The target is a polymerase beta nucleotidyltransferase domain-containing protein from Chloroflexota.

Target sequence: MPFRFILTPMNQQRHAQLKKALDQIFHVLITQYQPEKIILFGSMATGNVTEWSDLDLVIIKETSLPFLQRLKQIALLCLAPVSVNYFIYTPQEFEQMVAERHHFICNEVLAKGKVLYERQPAPAVA

Starting minibinder sequence: SDEEAREYVRQALEQAALVRGRPPPRRSASGGREVPELSDDDFYFLPREVAEEVRREYRRARRAQ

Here is the predicted structure of the unmutated complex.
């Protein structure tokens, strides 16, 4: 058996609800916010979903907005029937946190997360 | 404004605490009209320079009361 418990029917229903919401949020992010990278972490990434689980997303976005204003902007942009926790960093902030071995970034986001999206540079025009 | 910045800090910390399975910062006994007490553990998800800025602004806001 795997190292985790089999999900109960209610937890399976929550998992499906979160997955549907994630698909909707992903579409809005890609088309309207256009981040550099999206990392799913927390219970949806590990599979340990309970009826109380939320979506947990790290978003890497080049922006001049102060950190606290980024959360407000994205919460208004992405409407979903579930609670979503957004952690929005610039590429430079994220790289520095990794270089400093920031506990949250290394132990929860990178070690247990899944990269859902990473923007590719546009091909150079000849 | 100072009040808007304090509210955003509170909301961000509450969301982070819920994600980690920790209780959110408690509201004061005065019915929640005050900025909640912050600890260093409340800044665990912030870049270091941002956490330093938030801490400075929080202290400034509390002195202005």
């Amino acid at each position: 058996m795997p190292f985790r418990f089999i999900l109960t029917p209610m937890n399976q229903q929550r998992h499906a609800q979160l997955k549907k919401a994630l698909d909707q949020i992903f579409h809005v992010l890609i088309t309207q916010y256009q981040p550099e990278k999206i990392i799913l972490f927390g219970s949806m990434a590990t599979g340990n979903v309970t009826e109380w689980s939320d979506l947990d997303l790290v978003i890497i976005k080049e922006t001049s907005l102060p950190f606290l204003q980024r959360l407000k902007q994205i919460a208004l942009l992405c409407l979903a029937p579930v609670s979503v926790n957004y952690f929005i960093y610039t590429p430079q902030e994220f790289e520095q946190m990794v270089a400093e071995r920031h506990h949250f970034i290394c132990n929860e986001v990178l070690a247990k997360g899944k990269v859902l999206y990473e923007r590719q540079p546009a091909p150079a025009v000849a | 404004s100072d009040e808007e910045a304090r509210e955003y800090v509170r909301q961000a910390l509450e969301q982070a605490a819920l994600v980690r399975g920790r209780p959110p910062p408690r509201r004061s006994a005065s019915g929640g009209r005050e900025v909640p007490e912050l600890s260093d553990d409340d800044f665990y998800f912030l870049p270091r320079e941002v956490a330093e800025e938030v801490r400075r602004e929080y202290r400034r806001a509390r002195r202005a009361q």

None of these binders has been made or tested; their structures and binding effects are all predictions.

## Variant 1: Q15A

Q: What is the verdict on Q15A, in the binder's first helix?

A: Predicted to be neutral. Alanine trims a polar side chain to a methyl group, but neither version docks reliably enough for contacts to be compared. The starting design remains the incumbent, the best so far.

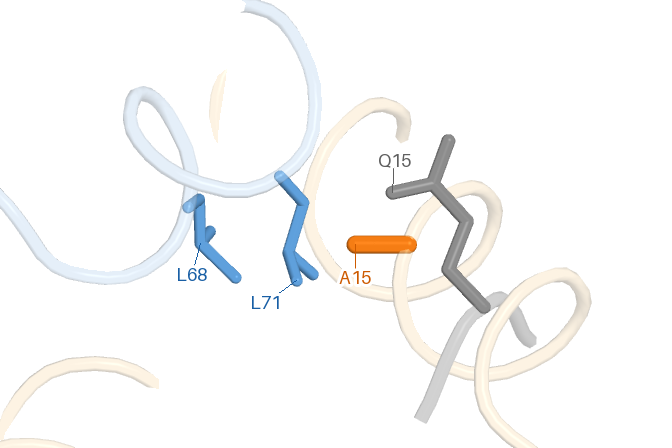
Q15A near target L68 and L71, with the old binder laid onto the new pose, the old side chain gray, the new one orange and target residues blue. In every panel, a dashed line is a polar contact in that particular model; the text follows the consensus of the predictions, so the two can differ.

## Variant 2: A16S

Q: How does A16S, also in the first helix, affect affinity?

A: It has no discernible effect on predicted affinity. The incumbent's placement is uncertain, and serine's added hydroxyl finds no consistent partner on the target. The binder keeps A16.

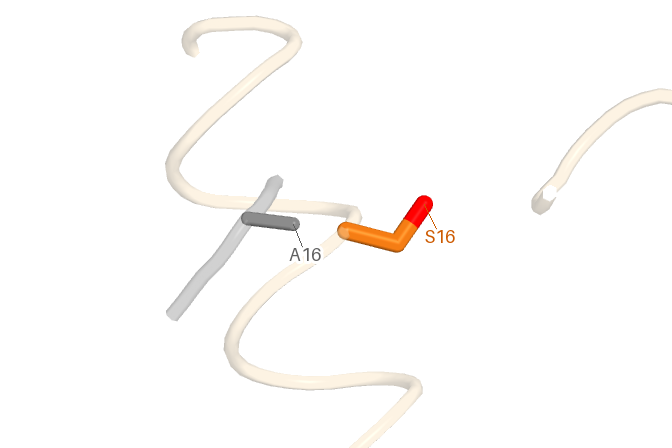
A16S, with the binders overlaid and no target residue close enough to draw.

## Variant 3: R20Y

Q: Claim: R20Y, in the first helix, makes a better binder than the incumbent. Agree or disagree?

A: Disagree; it is predicted to bind worse. A flexible, positively charged side chain gives way to an aromatic one. Neither design has a dependable pose, so contacts cannot explain the decline.

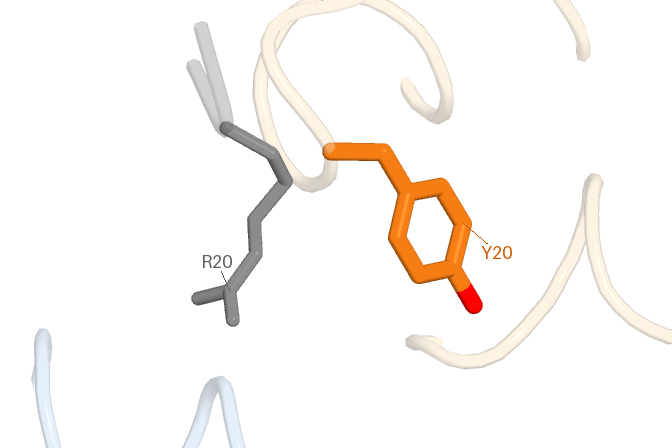
R20Y in overlay, with no target residue in drawing range.

## Variant 4: V54L

Q: What is the verdict on V54L, in the binder's second helix?

A: Neutral in the predictions. Leucine adds a carbon while keeping the position hydrophobic, and the binder's placement stays unresolved. The incumbent stands.

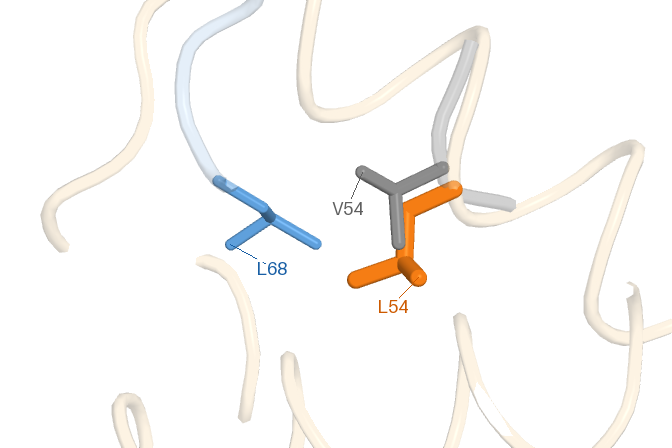
V54L beside target L68.

## Variant 5: A16I

Q: What does A16I, in the first helix, do to affinity?

A: Predicted affinity decreases. Isoleucine is bulkier than alanine or the tolerated serine, so space may be limited here, though there is no reliable pose to confirm it.

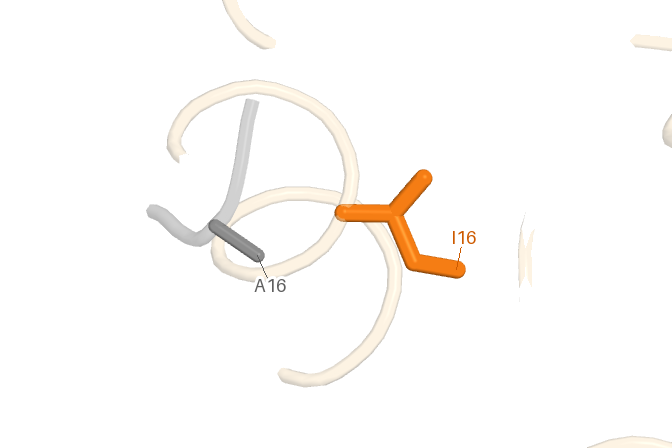
A16I after superposing the binders, with no target residue near enough to show.

## Variant 6: F45M

Q: Claim: F45M, in the binder's loop, improves on the incumbent. Agree or disagree?

A: Disagree; modelled binding is weaker. Methionine is still hydrophobic but lacks the flat, rigid ring. That shape may matter, although docking is uncertain with either residue.

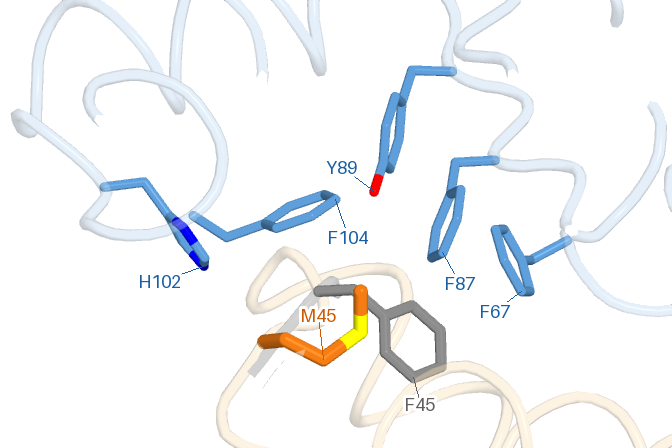
F45M among target F67, F87, Y89, H102 and F104.

## Variant 7: F45L and L46F

Q: What is the verdict on F45L with L46F, which swaps two neighbours in the binder's loop?

A: Predicted to be detrimental. The binder still finds no settled placement. The result fits a preference for phenylalanine at position 45, but either replacement could be responsible.

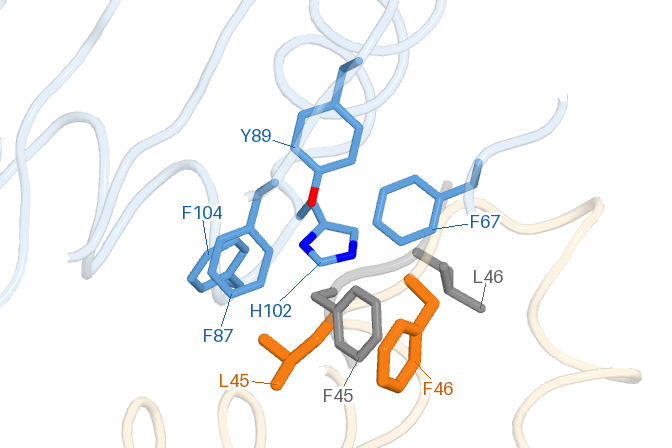
F45L and L46F with target F67, F87, Y89, H102 and F104.

## Variant 8: P36G

Q: How does P36G, in the binder's loop, affect affinity?

A: Computed affinity decreases. Proline restricts the backbone and glycine frees it, so the loop may become costlier to order. Neither model offers trustworthy contacts to test that idea.

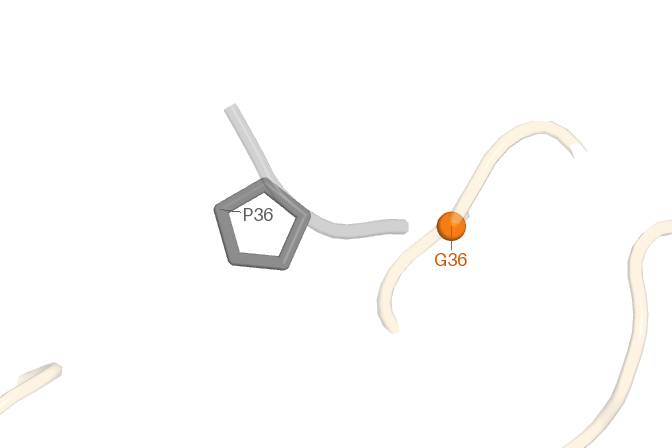
P36G in overlay, too far from any target residue for one to be drawn.

## Variant 9: P47N

Q: Claim: the loop replacement P47N gives a better binder. Agree or disagree?

A: Disagree; it is expected to bind worse. A rigid, nonpolar ring just before the second helix becomes a polar amide. Lost stiffness or lost packing could be the cause, but both poses are doubtful.

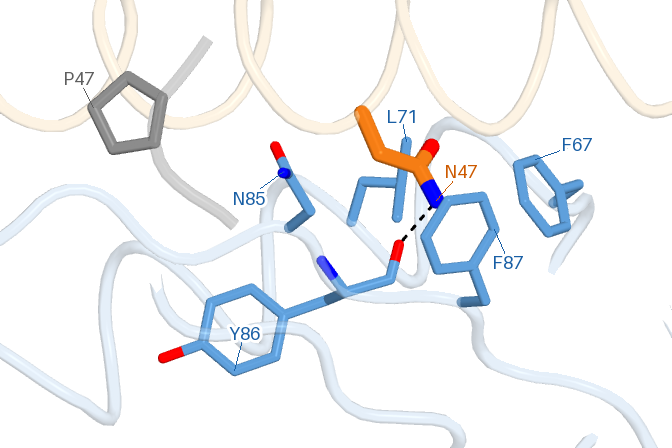
P47N, with the binders overlaid, near target F67, L71, N85, Y86 and F87.

## Variant 10: L46M

Q: What is the verdict on L46M, in the binder's loop?

A: Predicted to be beneficial. The previously uncertain complex now has a well-defined pose, in which binder M46 rests against target F67 and its backbone hydrogen-bonds to target H102. Unbranched, flexible methionine may fit against the aromatic ring more easily than leucine. This variant becomes the incumbent.

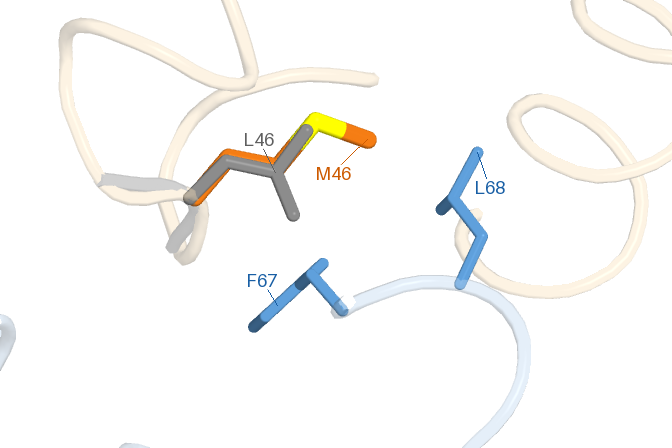
L46M beside target F67 and L68.

## Variant 11: Q15Y

Q: What does Q15Y, in the first helix, do to affinity?

A: There is no discernible change in the prediction. Glutamine lies against target L71. Tyrosine keeps that contact, reaches target F67 and L68, and hydrogen-bonds to the backbone of target Y86. The wider footprint brings no evident benefit, and the incumbent keeps Q15.

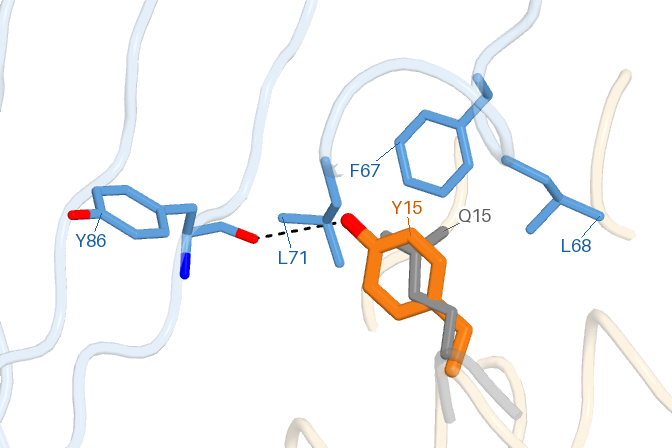
Q15Y with target F67, L68, L71 and Y86.

## Variant 12: V50M

Q: Claim: V50M, in the second helix, beats the incumbent. Agree or disagree?

A: Disagree; it is predicted to bind far worse. Binder V50 sits against target F67, and with methionine the complex loses its defined pose. The longer chain probably overfills a space suited to compact valine.

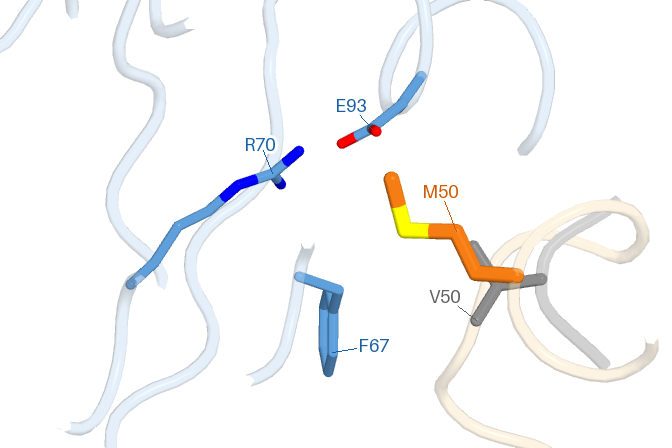
V50M near target F67, R70 and E93.

## Variant 13: A12M

Q: What is the verdict on A12M, in the first helix?

A: Strongly detrimental to predicted binding. Binder A12 nestles against target L68, whereas the methionine variant cannot be placed reliably. Alanine's small methyl group likely lets the helix approach more closely than a long side chain allows.

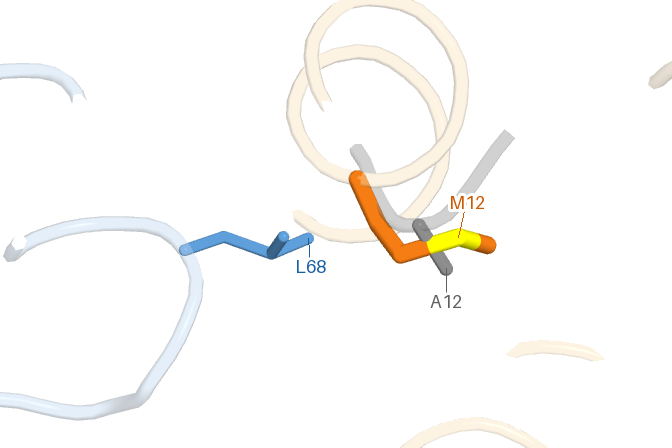
A12M beside target L68.

## Variant 14: F43L

Q: How does F43L, in the binder's loop, affect affinity?

A: Predicted affinity increases. Neither the ring nor the smaller leucine touches the target consistently, so contacts do not explain the gain. An effect on loop shape is possible. F43L joins L46M in the incumbent.

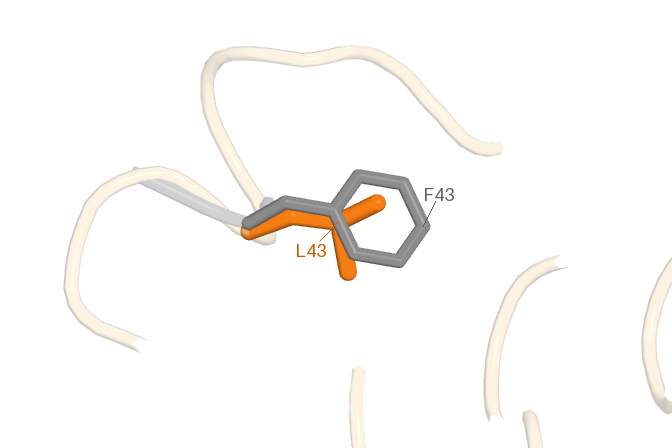
F43L, with no target residue close enough to draw.

## Variant 15: L18M and M46S

Q: Claim: L18M in the first helix, with M46S in the loop, makes a better binder. Agree or disagree?

A: Disagree; modelled binding is far weaker. Binder L18 only grazes target L71 and N85, and M18 settles against that leucine. Binder S46, however, merely brushes target F67 and M97, losing methionine's packing and the backbone hydrogen bond to target H102. Binder F45 also leaves target F67, while binder Y44 gains a hydrogen bond to the backbone of target F104. Shrinking position 46 to a small polar residue seems the likelier cause, but the replacements are not tried separately.

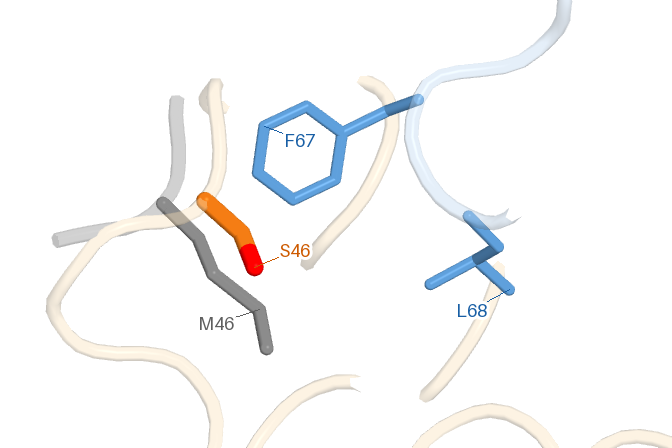
M46S beside target F67 and L68.

## Variant 16: R10F

Q: What is the verdict on R10F, in the first helix?

A: Predicted to be beneficial. Neither charged arginine nor nonpolar phenylalanine holds a lasting target contact, and binder Y44 even loses its backbone hydrogen bond to target H102. The contacts leave the improvement unexplained. R10F is carried forward.

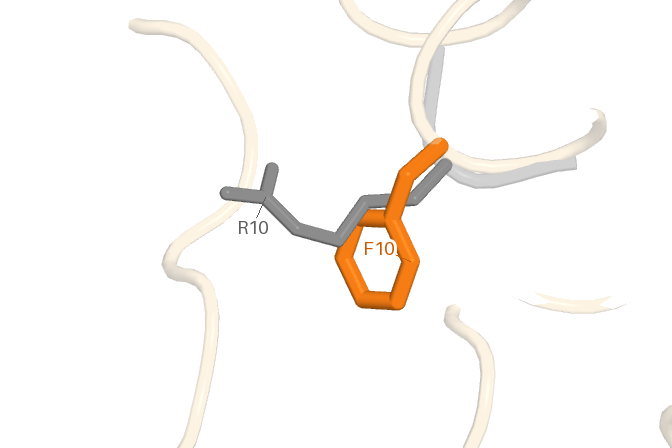
R10F, with no target residue in drawing range.

## Variant 17: L13A and Q15Y

Q: What do L13A and Q15Y, together in the first helix, do to affinity?

A: Computed affinity increases. Binder position 13 has no regular target partner before or after. At position 15, tyrosine keeps glutamine's contact with target L71, adds target F67 and hydrogen-bonds to the backbone of target Y86. Binder Y44 also regains its backbone bond to target H102. Q15Y alone is neutral in an earlier incumbent, so the gain could reflect L13A, the pairing or the changed background. Both replacements enter the incumbent.

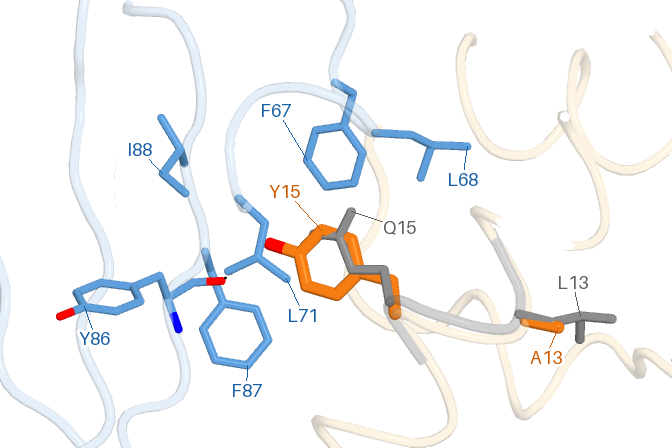
Q15Y and L13A with target F67, L68, L71, Y86, F87 and I88.

## Variant 18: P47H

Q: Claim: P47H, in the binder's loop, improves on the incumbent. Agree or disagree?

A: Disagree; it is expected to bind worse. Proline fits against target F67, Y89, E93 and M97. Histidine keeps the last two and adds packing and a hydrogen bond with target Q96, but gives up both aromatic partners. Binder Q11 and A12 also lose target L68, which binder Y15 picks up. The larger, polar ring may shift the binder at a cost the new bond cannot repay.

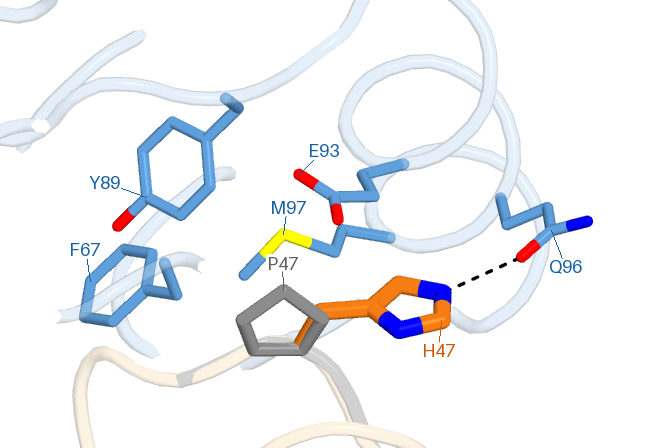
P47H among target F67, Y89, E93, Q96 and M97.

## Variant 19: Y15V

Q: What is the verdict on Y15V, in the first helix?

A: Predicted to be neutral. Valine touches target L68, giving up tyrosine's contacts with target F67 and L71 and its bond to the backbone of target Y86. Those interactions therefore appear replaceable. The incumbent keeps Y15.

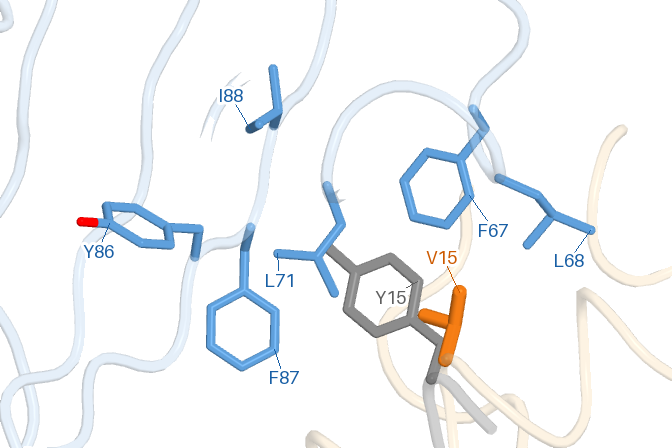
Y15V with target F67, L68, L71, Y86, F87 and I88.

## The design and its target

The best design overall carries R10F, L13A, Q15Y, F43L and L46M. It has a confidently modelled interface and is predicted to bind far better than the start.

Final sequence: SDEEAREYVFQAAEYAALVRGRPPPRRSASGGREVPELSDDDLYFMPREVAEEVRREYRRARRAQ

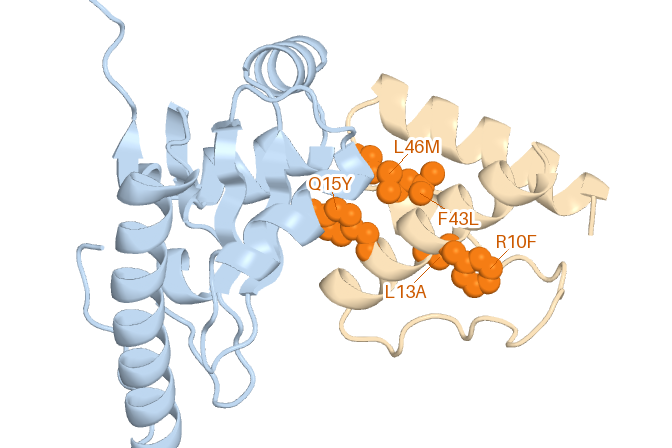
The whole final complex, with the target pale blue, the binder pale orange and side chains that differ from the start as orange spheres.

The predictions favor close hydrophobic packing around target F67, supplied by binder F45, M46, P47 and V50. That means an aromatic ring at 45, which also meets target F87 and F104, flexible methionine at 46, proline at 47 and compact valine at 50. Backbone hydrogen bonds link binder Y44 and M46 to target H102, and binder F45 to target Y89.

On the first helix, binder Y8, Q11 and A12 cover target L68, with a small residue favored at 12, while binder V19 meets target N85 and F87. Binder position 15 accepts varied side chains. Binder Q11 and E49 hydrogen-bond to target Q69 and Q96 respectively, and binder R48 forms a salt bridge with target E100, which also lies near the like charge of binder E49. No variant tests these polar pairs. Away from the contacts, the predictions favor binder F10 and L43, and A13 when introduced with Y15.

The changes to avoid in the binder are extra bulk at 12 or 50, loss of the ring at 45, replacement of the prolines at 36 or 47, and probably a small polar residue at 46. Here, additional contacts alone do not ensure stronger predicted binding.